# Mutating a minibinder against an AbrB-family DNA binding domain

The target is an AbrB-family looped-hinge helix DNA binding domain from Thermoprotei.

Target sequence: MSSNRITGIVKVDSKGRITIPQTMRENLGIEPGMLVALLADGDKKEIVINPILSENAKVLELNVDMIDKPGSLAKVIDKLAEYKIDIISNRCTSITRREEGECTFIIDTSQSSIDVDKLKSVLESIDVVTQVRIKQFEVPTY

Starting 74-residue binder: MRIIDFDNLKKVERERILTKVFVTLYDFDGNEFEMPEATAKSTAGFFDFIRSLKGKILSFEEAEKKIKEFLKSQ

Structure prediction before any mutation:
């Protein structure tokens, strides 16, 4: 089994961009249009780039508001798993004295047969869920 | 020494990207407790875990350890 260790030196341009070297892209299966996760650690002074999506990923932003009772978040996550929806990331906030919870999920629906309207309806049927919004994931403008 | 009163929490924020988890606790006194990066396979029970700490007053180090151990067990 060959080593997957590949090194390179690249220059950051005036717009803060770098090019992932072609040999690294080929080794990691990174194609144009794919998403990667970036995790920067200021203490280690490093950025980890993880190619977390397939070339056929169907990425959506899902915003869920809920009554934050015991088990609320798990009900939402379990429903997504039931429909084979992969959760790429999620950011959740609990407002402790108001029993309010909100989550933003970045999801990949490529392995699911459910359409967006059905997914919204299914999630809204969960007793603790108060609002669901689904939109196309939009890459931030730099 | 920083301490966290779990009855005085205003907001709990949790972000998960892949297996990396980032937690910030906010209290009503305006303190912001940013936990070190942790790893977990699931964070579905995290808010329930934080609720289980109600009534406790922990040092930041004790709270960090409990949160990290919980997340690692998931």
């Amino acid at each position: 089994m060959s080593s997957n260790r590949i090194t390179g030196i690249v220059k950051v341009d005036s717009k803060g961009r770098i090019t992932i070297p072609q040999t690294m892209r080929e080794n990691l299966g990174i194609e144009p249009g794919m998403l990667v996760a970036l995790l920067a650690d200021g203490d280690k002074k490093e950025i980890v780039i993880n190619p977390i999506l397939s070339e056929n990923a169907k990425v959506l932003e899902l915003n869920v508001d809920m009554i934050d009772k015991p088990g609320s978040l798990a009900k939402v996550i379990d429903k997504l798993a039931e429909y084979k929806i992969d959760i790429i990331s999620n950011r959740c906030t609990s407002i402790t004295r108001r029993e309010e919870g909100e989550c933003t999920f970045i999801i990949d629906t490529s392995q699911s047969s459910i359409d967006v309207d059905k997914l919204k309806s299914v999630l809204e049927s969960i007793d603790v869920v108060t609002q669901v919004r689904i939109k196309q994931f939009e890459v931030p403008t730099y | 020494m920083r301490i966290i009163d779990f009855d005085n929490l205003k907001k709990v924020e949790r972000e998960r990207i892949l297996t990396k988890v980032f937690v910030t606790l906010y209290d009503f006194d305006g303190n912001e407790f940013e936990m070190p990066e942790a790893t977990a396979k699931s964070t579905a029970g995290f808010f329930d875990f934080i609720r289980s700490l109600k009534g406790k007053i922990l040092s930041f180090e004790e709270a960090e350890k409990k949160i990290k151990e919980f997340l690692k067990s998931q």

All structures and binding outcomes here are computed rather than measured.

## E13L

The binder's strand residue E13 forms a salt bridge with target R91. Is E13L tolerated without loss of predicted affinity?

Result: No, predicted affinity falls sharply.

The variant has no reliable bound pose. Leucine cannot pair with arginine's charge, which may contribute.

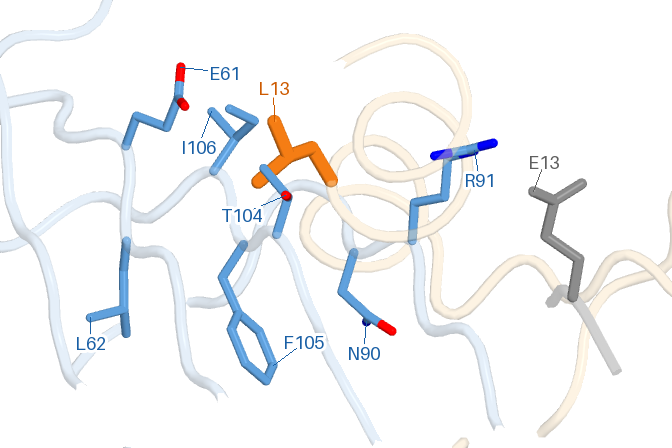
E13L overlaid on the earlier pose near target N90 and R91, with the old side chain gray, the new one orange and target residues blue. In every panel, a dashed line is a polar contact in that particular model; only those that persist from model to model count as bonds in the text.

## F28E

Binder F28, in a loop, rests against target R97. Would F28E be preferred over the starting design?

Result: No, neither is predicted to bind better.

Glutamate keeps the contact and adds a salt bridge, while binder K11 loses touch with target I95. The gain and loss may cancel, and F28 stays.

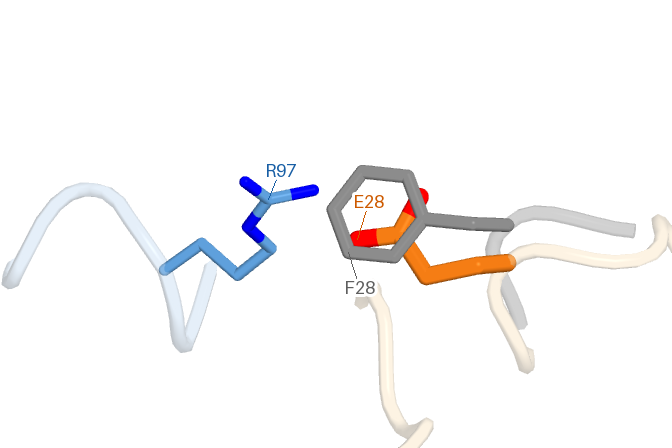
F28E beside target R97.

## K20W and F47K

Binder strand residue K20 touches target L39, while F47, in the binder's helix, lies against target L73, C92, T93 and S94. Which way, if any, would this pair move predicted binding?

Result: Steeply downward.

No convincing complex emerges. Lysine may put a charge where a nonpolar ring belongs, or tryptophan may be too bulky.

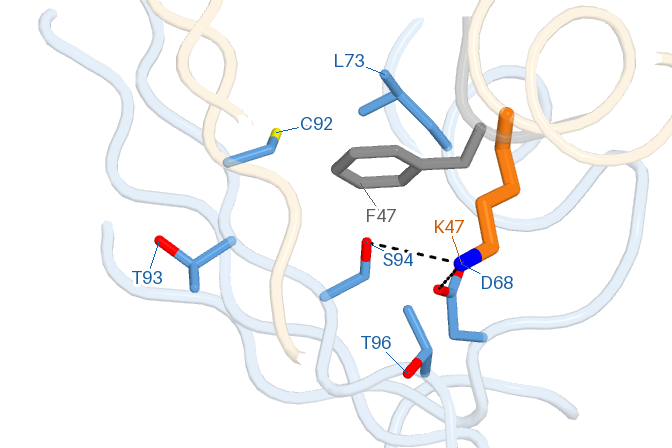
F47K with target L73, C92, T93 and S94.

## K10T

The backbone of binder strand residue K10 hydrogen-bonds to target T96. Does K10T gain or lose predicted affinity?

Result: It loses a great deal.

The binder's placement becomes uncertain. Threonine offers the same backbone groups and generally suits strands, so the contacts leave this unexplained.

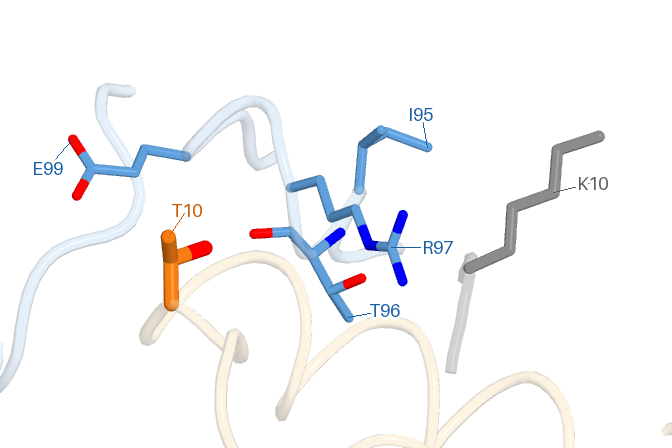
K10T overlaid on the earlier pose near target I95, T96 and R97.

## R51T

From the binder's helix, R51 makes a salt bridge with target D68 and a hydrogen bond to the backbone of target K69. Is R51T favourable or unfavourable for predicted binding?

Result: Strongly unfavourable.

T51 makes no lasting target contact, and binder K11 and L18 lose their contacts with target I95 and I52, respectively. Short, uncharged threonine probably cannot replace arginine's long reach to this acidic loop.

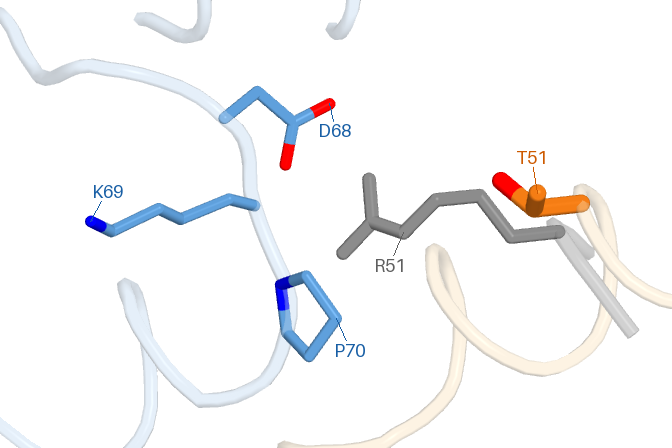
R51T with target D68, K69 and P70.

## K20Y and G45Y

Binder K20 touches target L39, and binder G45, in a loop, has no consistent target contact. How does this pair affect predicted binding?

Result: Favourably: it improves, and both mutations are carried forward.

Y20 still meets L39, Y45 reaches A74 in a target helix, and binder I17 picks up target A37. Broader coverage of nonpolar surface is a plausible reason, though neither tyrosine can be credited alone.

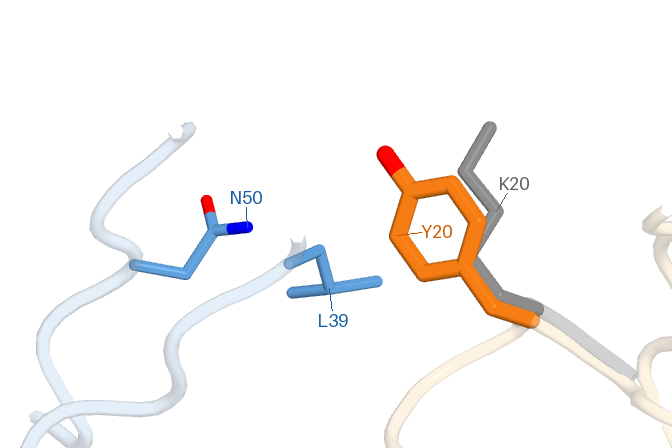
K20Y with target L39 and N50.

## Y20H and D48M

Binder Y20 leans on target L39. D48, in the binder's helix, touches target P70 and hydrogen-bonds to the backbone of target G71. Does predicted affinity survive these mutations?

Result: No, it drops far below that of the best design so far.

No dependable pose is found. Methionine lacks aspartate's hydrogen-bonding carboxylate, and histidine offers less nonpolar surface than tyrosine; either could matter.

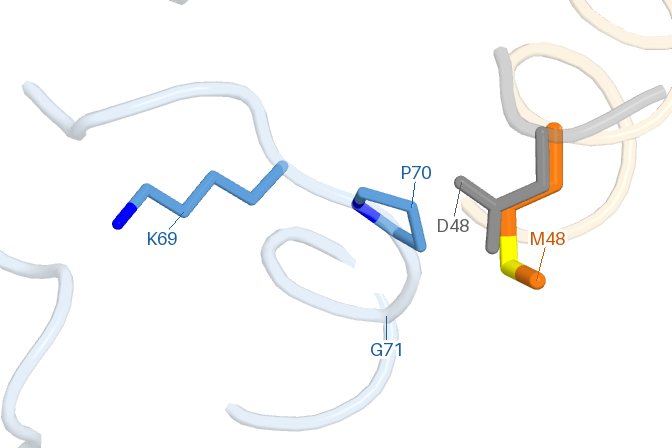
D48M overlaid on the earlier pose near target K69, P70 and G71.

## R14Q and F47T

Binder strand residue R14 hydrogen-bonds to target N90 and meets target C92 through both packing and backbone pairing. Binder F47 lies against target L73 and C92–S94. Would this variant be preferred over the best design so far?

Result: No, the existing design is predicted to bind far better.

The model cannot settle on a complex. Both original residues touch C92, so shrinking them together may leave that patch poorly covered.

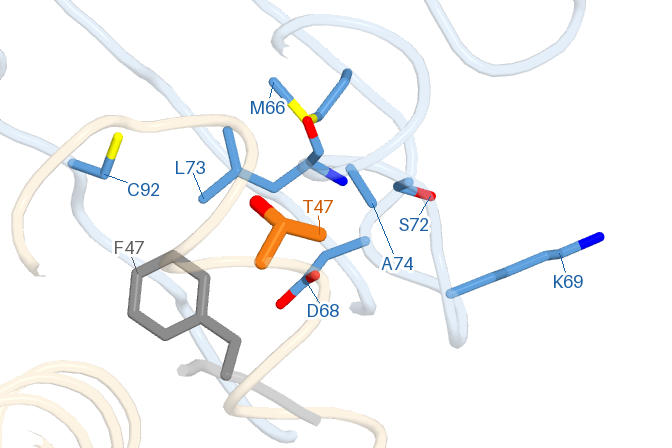
F47T overlaid on the earlier pose near target D68, L73 and C92.

## K10V and K11E

Binder K10 bonds to target T96 through its backbone, and its neighbour K11 lies across target T93 and I95. In what direction would these mutations shift predicted binding?

Result: Far downward.

The docking becomes unreliable. Reversing the charge at 11 might hurt, but changing K10 alone has already proved costly, so K11E's share is unknown.

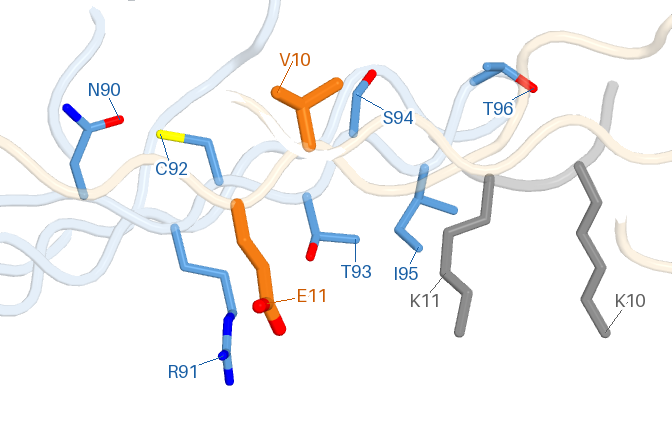
K10V and K11E overlaid on the earlier pose along target T93 to T96.

## E13D and Y20L

In the best design so far, binder E13 rests on target T93, and binder Y20 on target L39. Is affinity expected to rise or fall with this pair?

Result: It is expected to fall heavily.

There is no trustworthy pose. Both replacements are smaller and may fall short of their partners, but their effects cannot be separated here.

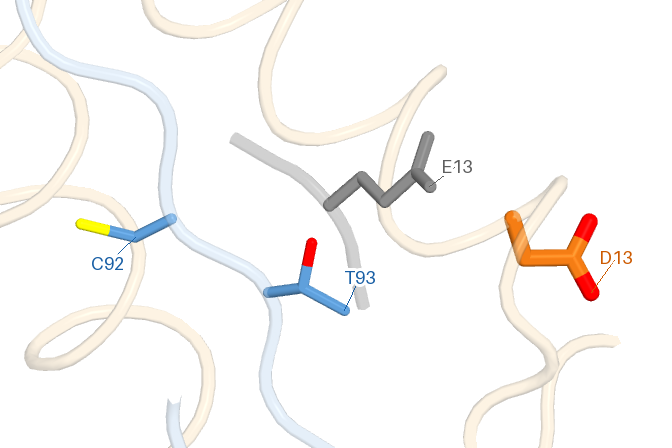
E13D overlaid on the earlier pose near target C92 and T93.

## F47V and D48S

These binder helix neighbours cover adjoining sites: F47 meets target L73 and C92–S94, and D48 meets target P70 and G71. Would the mutations help or hinder predicted binding?

Result: They hinder it greatly.

The variant finds no clear binding position. Losing the ring and the carboxylate together probably loosens the helix's hold.

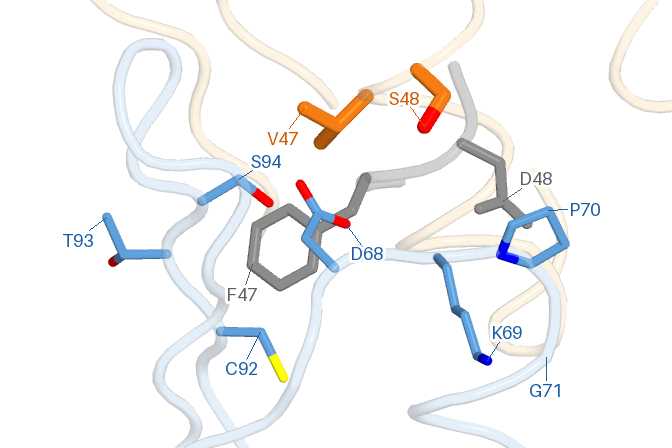
F47V and D48S with target P70, G71 and C92 to S94.

## E13D

Here binder E13, which touches target T93, is shortened while Y20 stays. What is the predicted effect on binding?

Result: Unfavourable: binding suffers badly.

Again no credible complex forms, so E13D alone could account for the loss seen with Y20L. Since aspartate keeps the charge and leucine also fared poorly, this position seems to need glutamate's reach, perhaps together with its charge.

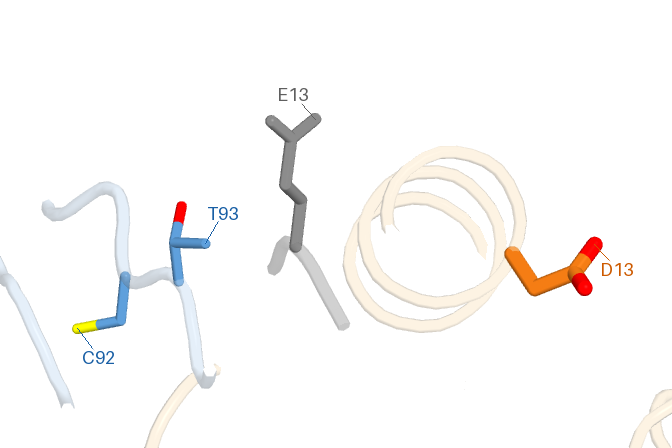
E13D overlaid on the earlier pose beside target C92 and T93.

## K10F and K11L

Binder K10 makes backbone bonds to target T96, while binder K11 contacts target T93 and I95. Are hydrophobic replacements tolerated in the prediction?

Result: No, much of the predicted affinity is lost.

The pose is left in doubt. Threonine, valine and phenylalanine at 10 have all accompanied large losses, hinting at a role for lysine that its backbone contacts do not reveal.

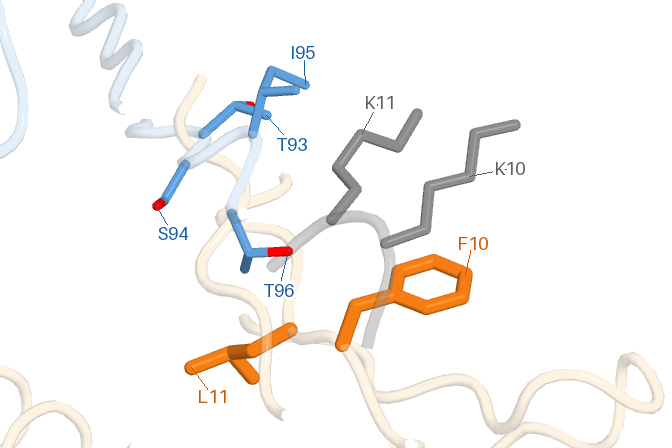
K10F and K11L overlaid on the earlier pose along target T93 to T96.

## R14M

Binder R14 hydrogen-bonds to target N90, lies against target C92 and pairs with that cysteine's backbone. Would R14M be preferred over the best design so far?

Result: Yes, it is predicted to bind better and is carried forward.

M14 keeps the packing and backbone pairing with C92. It gives up the bond to N90, but binder R16 gains hydrogen bonds to that residue and to the backbone of target I87. Methionine's long, nonpolar side chain may suit the cysteine better than arginine or the polar glutamine tried alongside F47T.

There are costs. The binder's E15 loses a salt bridge with target R91, F47 leaves target T93, R51 loses its bond to target K69, and E37 comes near the like-charged target D41.

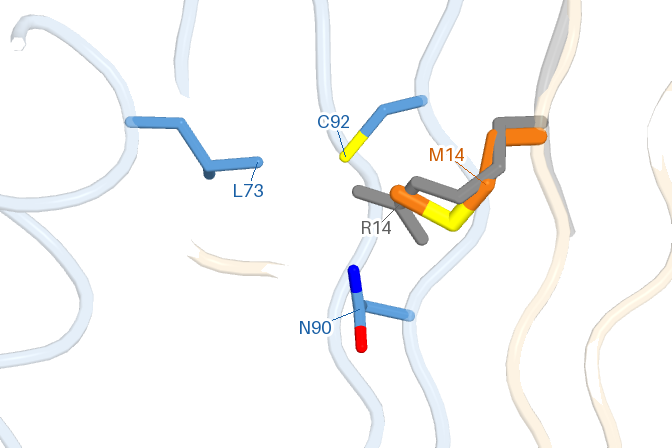
R14M with target L73, N90 and C92.

## V12Q

Binder V12 pairs backbone to backbone with target S94. Where, if anywhere, would V12Q move predicted binding?

Result: Sharply downward.

No well-defined complex remains. Glutamine could make the same backbone bond, so the contacts give no explanation, though valine's preference for strands may help hold the pairing.

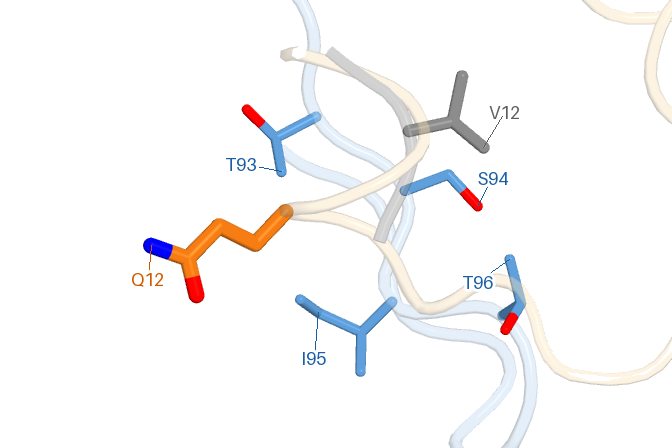
V12Q overlaid on the earlier pose along target T93 to T96.

## E15D

Binder strand residue E15 lies against target R91. Does E15D gain or lose predicted affinity?

Result: Neither; it stays about the same.

Aspartate keeps the contact and forms a salt bridge with R91, while binder R16 loses a hydrogen bond to target N90. These may offset each other, and E15 stays.

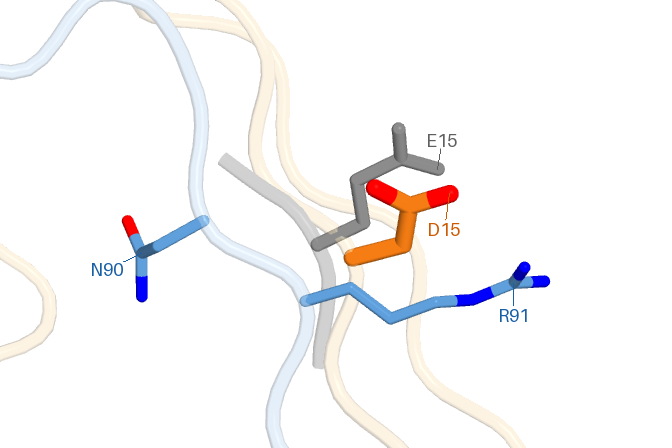
E15D with target N90 and R91.

## E15R and F47T

Binder E15 touches target R91, and binder F47 now sits against target L73, C92 and S94. Is this pair predicted to be favourable or unfavourable?

Result: Unfavourable, so neither mutation is kept.

R15 still touches R91 and forms a salt bridge with target E46, but approaches the like-charged target K44. T47 only grazes target D68 and L73. Binder E13 also loses target T93, and binder T43 its hydrogen bond to target N90. Lost aromatic packing, charge repulsion or both may be responsible.

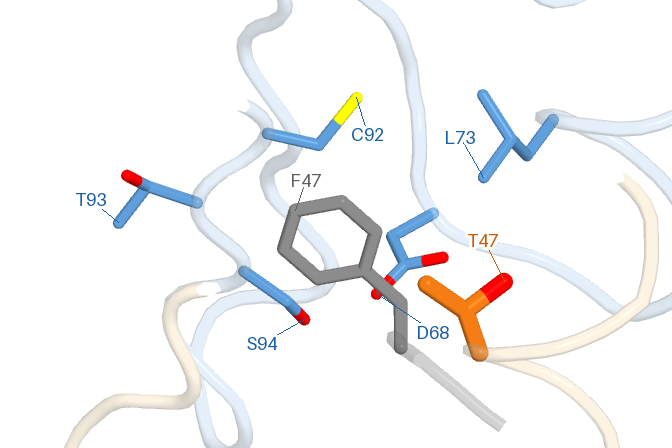
F47T with target D68, L73 and C92 to S94.

## The best design

The overall best carries R14M, K20Y and G45Y. It is predicted to bind far better than the starting design, with a confidently modelled interface.

Its sequence: MRIIDFDNLKKVEMERILTYVFVTLYDFDGNEFEMPEATAKSTAYFFDFIRSLKGKILSFEEAEKKIKEFLKSQ

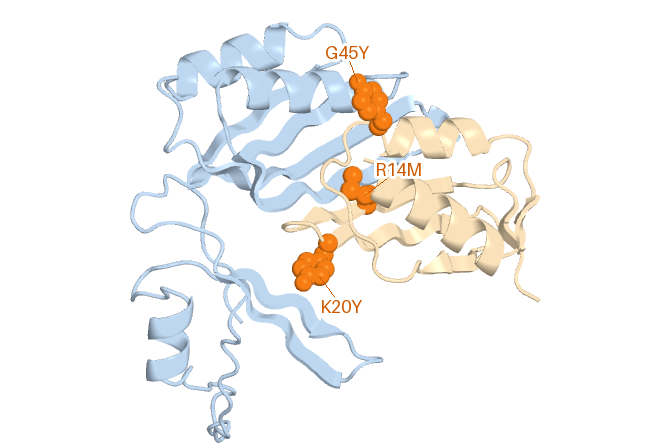
The whole final complex, with the target pale blue, the binder pale orange and the mutated side chains as orange spheres.

## What this target wants

The predictions favour a binder strand whose residues 10, 12, 14, 16 and 18 pair with the backbone of target T96, S94, C92, N90 and I88, respectively. Side chains matter here too: keep K10, V12 and E13, where even the conservative E13D is costly. Position 14 prefers nonpolar methionine to arginine, and 15 accepts either acid beside target R91.

On the binder's helix, the predictions favour long, positive R51 facing target D68. They also support keeping aromatic F47 against target L73 and C92, and D48 at the target's P70–G71 loop, although these were only changed alongside other mutations.

Tyrosines at binder positions 20 and 45, covering target L39 and A74, are favoured as a pair, while 28 accepts phenylalanine or glutamate. Avoid shrinking the helix's contact residues, and do not count on an added salt bridge to raise predicted affinity.